The starting design was a helical minibinder of 76 residues, modelled with its second and third helices and the loop between them set against 5-hydroxyisourate hydrolase from Braconidae. All structures and binding effects described here were computed rather than measured.

Target sequence: MNKPHISTHILDTSLGNPVPDVSIKLYKYYKTTWSFISESKTLSNGRCEDLLQVANETLTADRYKLVFEVKKYFDSTNTNSLYPEIDVIIEIKNADQNYHLPLLLNPYGYSTYRGS

Starting design: SRAETSRLYRLANDIARRLDALGRAVAGGNEAWLREFQRGLAAFQRLARNGYMDRYTVYFLARFLLQETEDHRRSQ

The predicted pose of the binder on its target:
């Protein structure tokens, strides 16, 4: 019923709130270049539940790049930040699984990992 | 579930209490650093209170906060 997908969740660890309305672009590595797949925005709770579904694409065992366009968020709070955007490259080897990739964000650092 | 959120919030509060004690122990009189560290603990507790974190995120962020105390201790 549910197809394997890629999801994310952006949390501001300096303020203790979710990060809404952040654009996330998804790319897939193909023949030495990054091919654009989709663009999504985080919801009010900071989540983006399925980056592939918006483009009606199927998860494959490939390299993917997520580009988090966080500048607007920091600008909206008049916050100086080191990051106009954050790129996260992953290699998916099992395309029959879900991949949840939280982004823990503050103005001068970030962390990401495979969540559940 | 609200039960899971409550359990995670209690866990986060216990972790924050222990980290606060450690932060105070390593602060070395640096009140500005301690204040910023405690702001990070409050943000951690707020995320847990409002159900934004699962168990893995709670432990991941807790480890990050612990590392902040070690980095500060070493910089003394």

On binder helix 2, R46 hydrogen-bonded to the backbone of target L15, and L47 lay against target L11, G16 and N17. In the binder's loop, Y52 rested on target L11 and P18, while D54 hydrogen-bonded to target S116. Along helix 3, Y56 touched target S116, T57 hydrogen-bonded to target Y113, F60 covered target L104, S111 and Y113, and L61 met target T13. Each candidate carried replacements in the binder and was compared with the working design, meaning the best design up to that point.

The first candidate was Y56V/F60L, which exchanged two aromatic residues of helix 3 for smaller aliphatic ones. Y56 had touched target S116, and F60 had spanned target L104, S111 and Y113. I'd call the pair neutral for predicted binding, and the starting design stayed. Both new side chains settled on target Y113, and binder A43 picked up target L15. The new contacts may have offset the lost ones, though neither replacement was assessed alone.

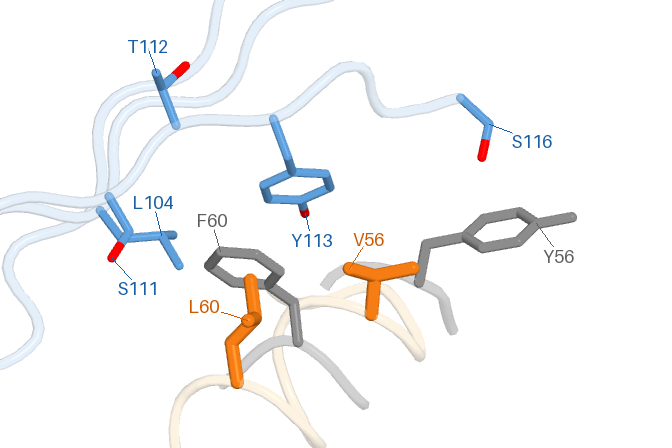
Y56V/F60L with target L104, S111, Y113 and S116, showing old side chains in gray, new ones in orange and target residues in blue. Each close-up shows one of several predicted models, with close polar atoms joined by dashes; the description keeps to bonds found in a majority of the models.

L47S/Y52F put a small polar residue in helix 2 and removed a hydroxyl from the loop. L47 had lain against target L11, G16 and N17, and Y52 against target L11 and P18. With this variant, predicted affinity decreased sharply relative to the working design. The binder could not be placed reliably on the target. Loss of the leucine's nonpolar surface was a plausible cause, but this pair alone could not establish that.

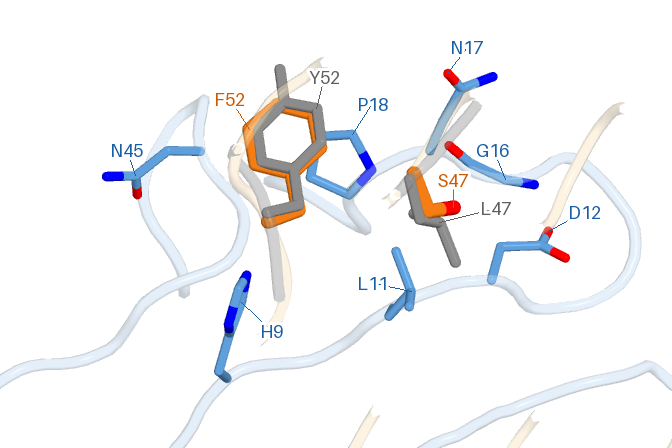
L47S/Y52F beside target L11, G16, N17 and P18.

F60H replaced the helix 3 phenyl ring that covered target L104, S111 and Y113 with an imidazole. The affinity prediction was an improvement over the working design, and F60H was carried forward. H60 still lay against L104 and Y113, and it now hydrogen-bonded to S111. Histidine probably suited this mixed patch because it offered a flat face to the leucine and tyrosine and a ring nitrogen to the serine.

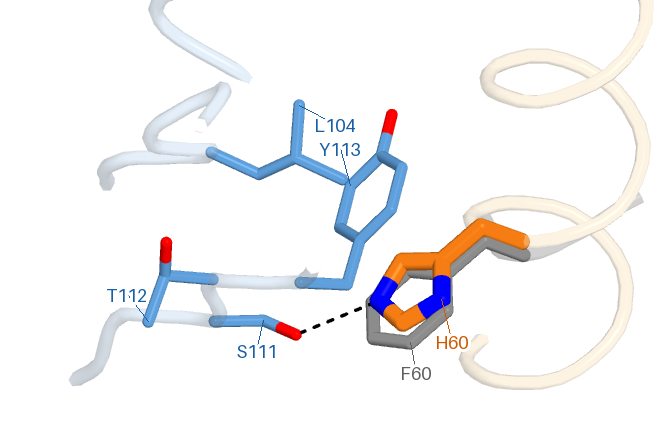
F60H with target L104, S111 and Y113.

A43S/L47Q made two positions on helix 2 polar. A43 had only grazed the target from T13 to G16, whereas L47 had sat against target L11, T13, G16 and N17. I'd call this candidate a loser by a wide margin in predicted binding. No dependable model of the complex emerged. Polar groups are costly to remove from water, which may have mattered at either position.

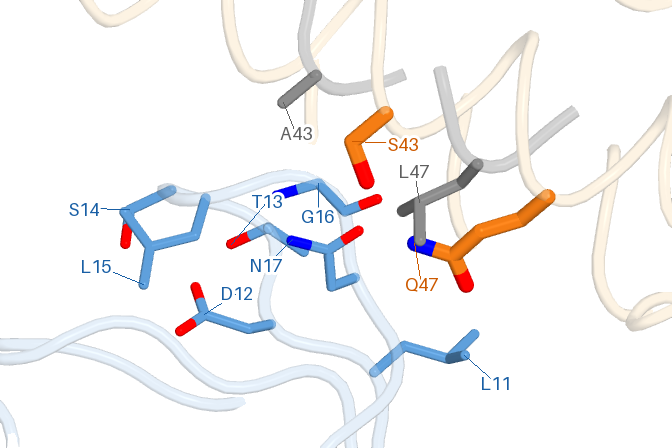
A43S/L47Q along the target stretch from L11 to N17.

T57L placed a larger, nonpolar side chain on helix 3, where threonine had hydrogen-bonded to target Y113. Computed affinity fell far below that of the working design. The bound arrangement was too uncertain for new contacts to be read. Leucine has no hydroxyl and needs more room than threonine, so a lost hydrogen bond, crowding or both could have been responsible.

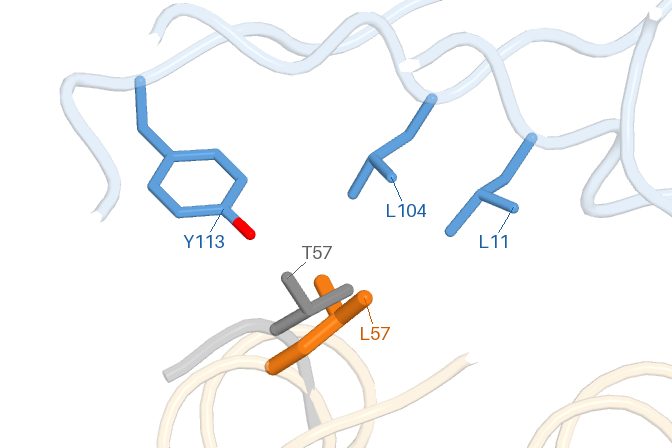
T57L near target L11, L104 and Y113.

Y56E put a flexible, acidic side chain in place of the helix 3 tyrosine that leaned on target S116. Predicted affinity improved, and the working design became Y56E/F60H. E56 ran along target Y113 and G115 and hydrogen-bonded to S116, including its backbone, while binder Y52 lost touch with target L11. The gain probably came from turning a simple contact with this target loop into hydrogen bonding.

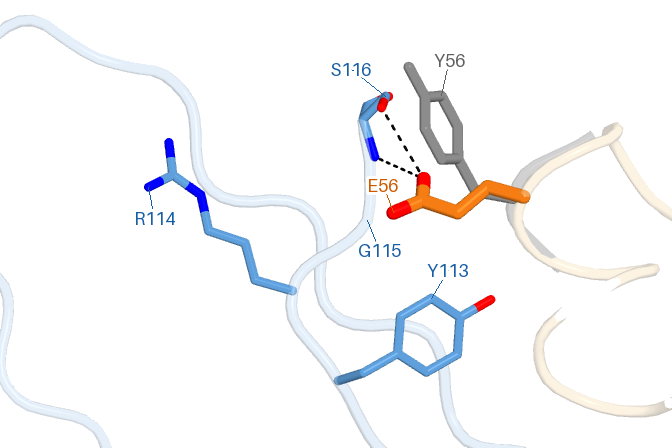
Y56E against target Y113, R114, G115 and S116.

L47M/H60D altered both interface helices. L47 had contacted target L11, T13, G16 and N17, while H60 had hydrogen-bonded to target S111 and rested on Y113. I'd call the combination a heavy loser for modelled binding. M47 kept only L11 and G16, and D60 kept only Y113. Elsewhere, binder Y52 reached target N17 and binder F64 reached S111, but binder A43 left target S14 and binder T57 lost its hydrogen bond to Y113. The fit seemed to have suffered on both helices, and the blame could not be divided between the replacements.

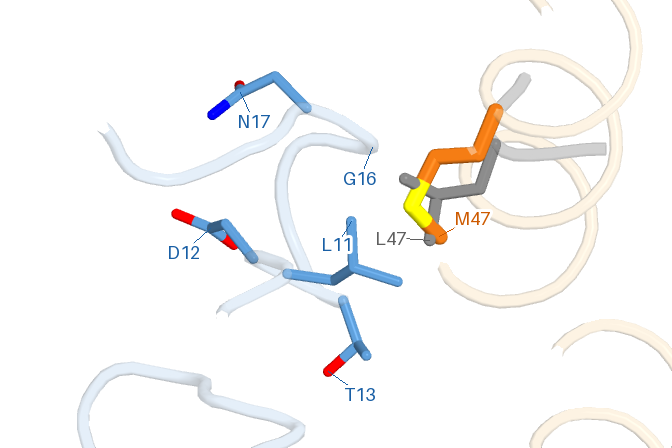
L47M with target L11, T13, G16 and N17.

A43S, taken alone, added a hydroxyl to the helix 2 alanine that now rested on target S14. Expected affinity decreased relative to the working design. S43 hydrogen-bonded to the backbone of target T13 and S14, but these bonds presumably did not repay the cost of stripping water from the polar groups. A hydrogen bond at an interface usually replaces one to solvent, so it need not be a net gain.

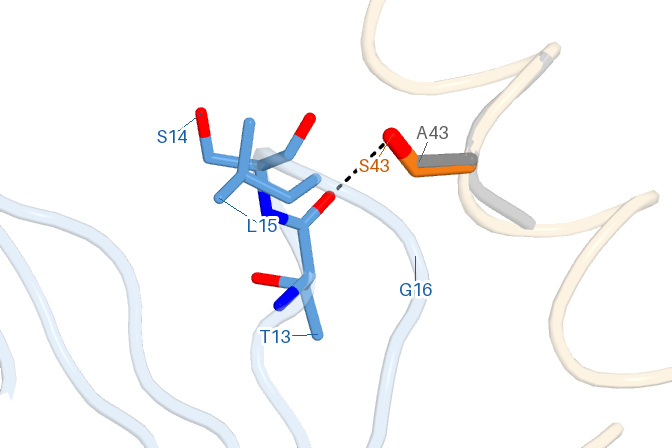
A43S beside target T13, S14, L15 and G16.

Y52F removed the hydroxyl from the loop tyrosine that lay on target P18. The affinity prediction showed no real departure from the working design, which kept its tyrosine. F52 lay on P18 as well. Aromatic faces pair well with proline rings, and the hydroxyl appeared to add little. In hindsight, this pointed to L47S as the likelier source of the loss in L47S/Y52F.

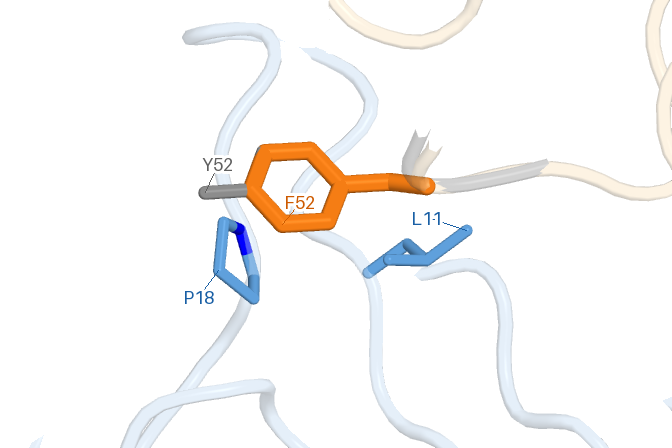
Y52F with target L11 and P18.

Y52I exchanged the same ring over target P18 for a branched aliphatic side chain. I'd call it a loser for predicted binding, and by a long way. I52 still touched P18 and even reached target L11, so the contacts alone did not explain the drop. Since phenylalanine had been tolerated, the position probably depended on a flat aromatic ring more than on hydrophobicity in general.

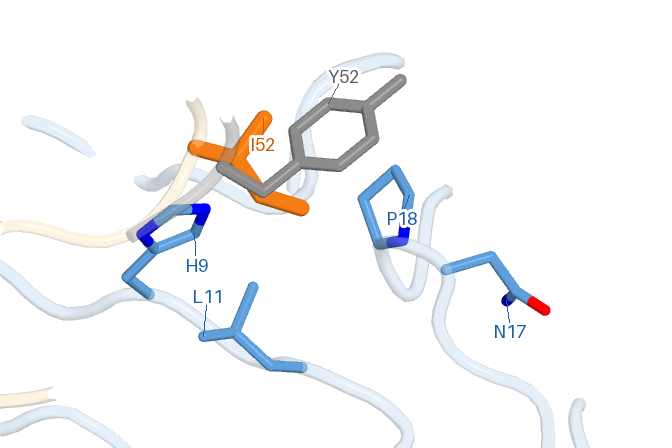
Y52I among target H9, L11, N17 and P18.

L47Q introduced an amide on helix 2, where leucine had fitted against target L11, T13, G16 and N17. With this variant, modelled affinity decreased steeply from the working design. No trustworthy placement of the binder was obtained. Glutamine is not far from leucine in size, so its polarity was a likely problem beside target L11. This replacement could also have accounted for much of the loss in A43S/L47Q.

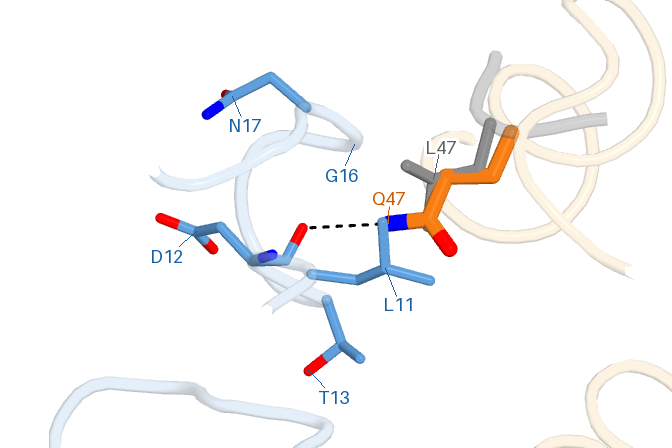
L47Q facing target L11, T13, G16 and N17.

E56K reversed the charge of the helix 3 residue that touched target Y113 and G115 and hydrogen-bonded to S116. Predicted affinity stayed about level with the working design, and E56 was retained. K56 kept the G115 contact and hydrogen-bonded to the backbone of target R114. The sign of the charge therefore seemed to matter less than having a long polar side chain able to reach this loop's backbone.

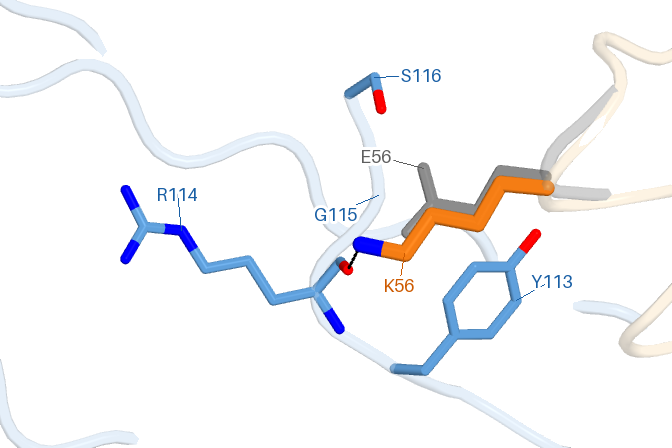
E56K alongside target Y113, R114, G115 and S116.

R46K/F64V exchanged one basic residue for another on helix 2 and shortened a side chain on helix 3. R46 had hydrogen-bonded to the backbone of target L15, while F64 had made no lasting contact with the target. I'd call this pair a big winner for predicted binding, and both replacements entered the working design. K46 kept the L15 bond, lay against target G16 and added a hydrogen bond to target N17. V64 merely brushed target S111. The lysine's closer fit offered one explanation, but the replacements came together, so neither could be given the credit.

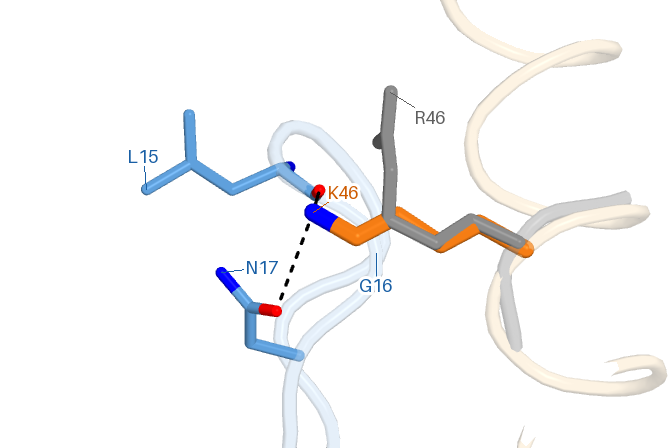
R46K with target L15, G16 and N17.

E56L/T57R changed neighbours on helix 3. E56 had touched target G115 and hydrogen-bonded to S116, and T57 had hydrogen-bonded to target Y113. Computed affinity decreased greatly relative to the working design. L56 rested on Y113 without the bonds to S116. R57 hydrogen-bonded to target H9 and Y113 and pressed against L11 and P102, but it also came close to the target's own R47. Binder A43 gained target L15, and binder Y52 gained H9 and L11. Repulsion between the arginines, the added bulk and the lost S116 bonds may have outweighed all these new contacts.

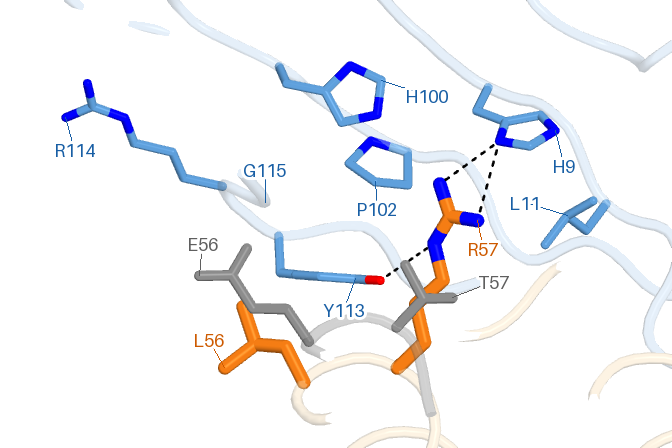
E56L/T57R with target H9, L11, P102, Y113 and G115.

L47T set a shorter, hydroxyl-bearing residue where the helix 2 leucine had met target L11, G16 and N17. The affinity prediction was a large decline from the working design. The model gave no reliable bound position. As with serine and glutamine here, the likely trouble was a polar group replacing a well-fitted nonpolar one. Threonine's branch close to the backbone also tends to suit helices less well.

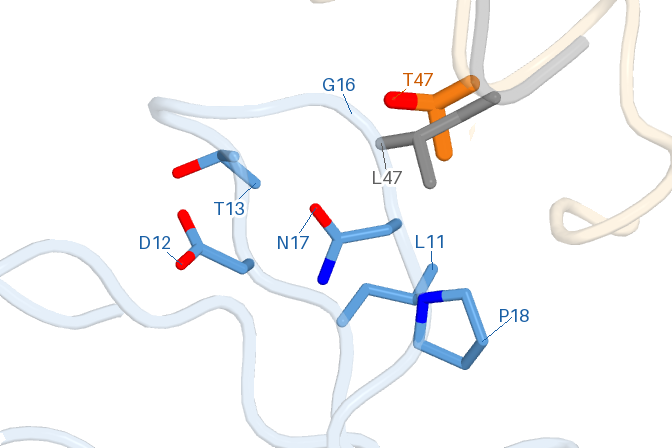
L47T near target L11, G16 and N17.

E56S/T57W put a small residue and a very large one side by side on helix 3. The glutamate had engaged target G115 and S116, and the threonine had hydrogen-bonded to target Y113. I'd call this candidate a severe loser for expected binding. S56 hydrogen-bonded to Y113 instead of S116. W57 hydrogen-bonded to target H9, spread over L11, P102, L103 and L104, and made a backbone hydrogen bond with Y113. Binder Y52 also gained target L11 and N45. The broader contact did not explain the result, although a strained fit at position 57 would agree with the leucine and arginine candidates, and the loss of E56 may have contributed.

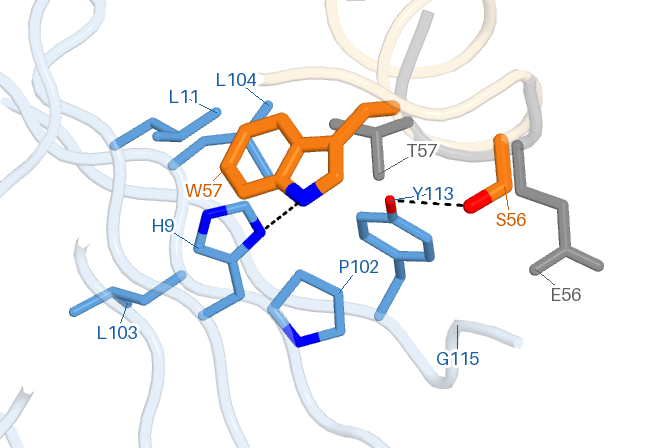
E56S/T57W among target H9, L11, P102, L103, L104 and Y113.

A21R added a long, positively charged side chain to helix 1, where alanine had made no consistent contact with the target. Predicted affinity roughly matched that of the working design, and the replacement was not kept. R21 found no steady partner on the target either, presumably because the position lay outside the interface.

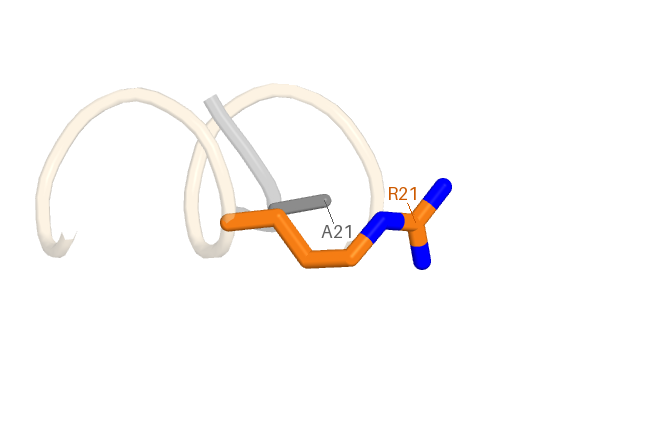
A21R on the binder, with no target residue near enough to be drawn.

The best design overall was the starting design with R46K/Y56E/F60H/F64V. It was predicted to bind far better than the start, and its interface was modelled with confidence.

Final design: SRAETSRLYRLANDIARRLDALGRAVAGGNEAWLREFQRGLAAFQKLARNGYMDRETVYHLARVLLQETEDHRRSQ

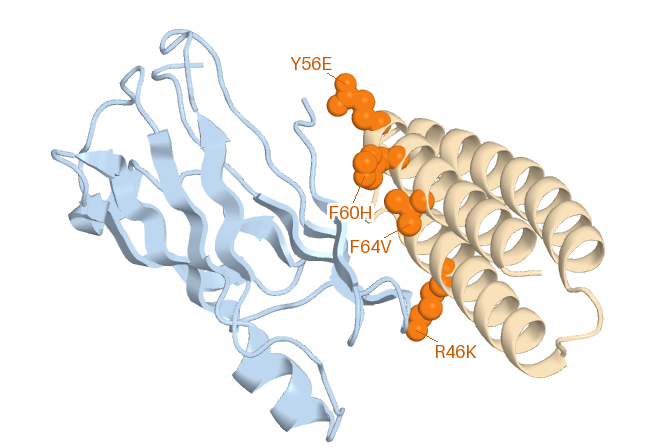
The whole final complex, with the target in pale blue, the binder in pale orange and the side chains of R46K/Y56E/F60H/F64V as orange spheres.

Along the target stretch from L11 to P18, the predictions favored nonpolar side chains of particular shapes. Binder position 47 did best with leucine against target L11, G16 and N17, and position 52 called for an aromatic ring, tyrosine or phenylalanine, over target P18. Alanine was preferred to serine at position 43. Lysine at 46, hydrogen-bonded to target L15 and N17, was favored in combination with valine at 64. Binder L61 lay on target T13 and L104 but was never varied.

Around target S111 to S116, the predictions favored well-placed hydrogen bonding: histidine at binder position 60 for S111, a compact threonine at 57 for Y113, and a long polar residue at 56, glutamate or lysine, for the loop backbone. They argued against polar residues at 47, isoleucine in place of the ring at 52, methionine at 47 combined with aspartate at 60, and every candidate with a larger side chain at 57, even those that touched more of the target.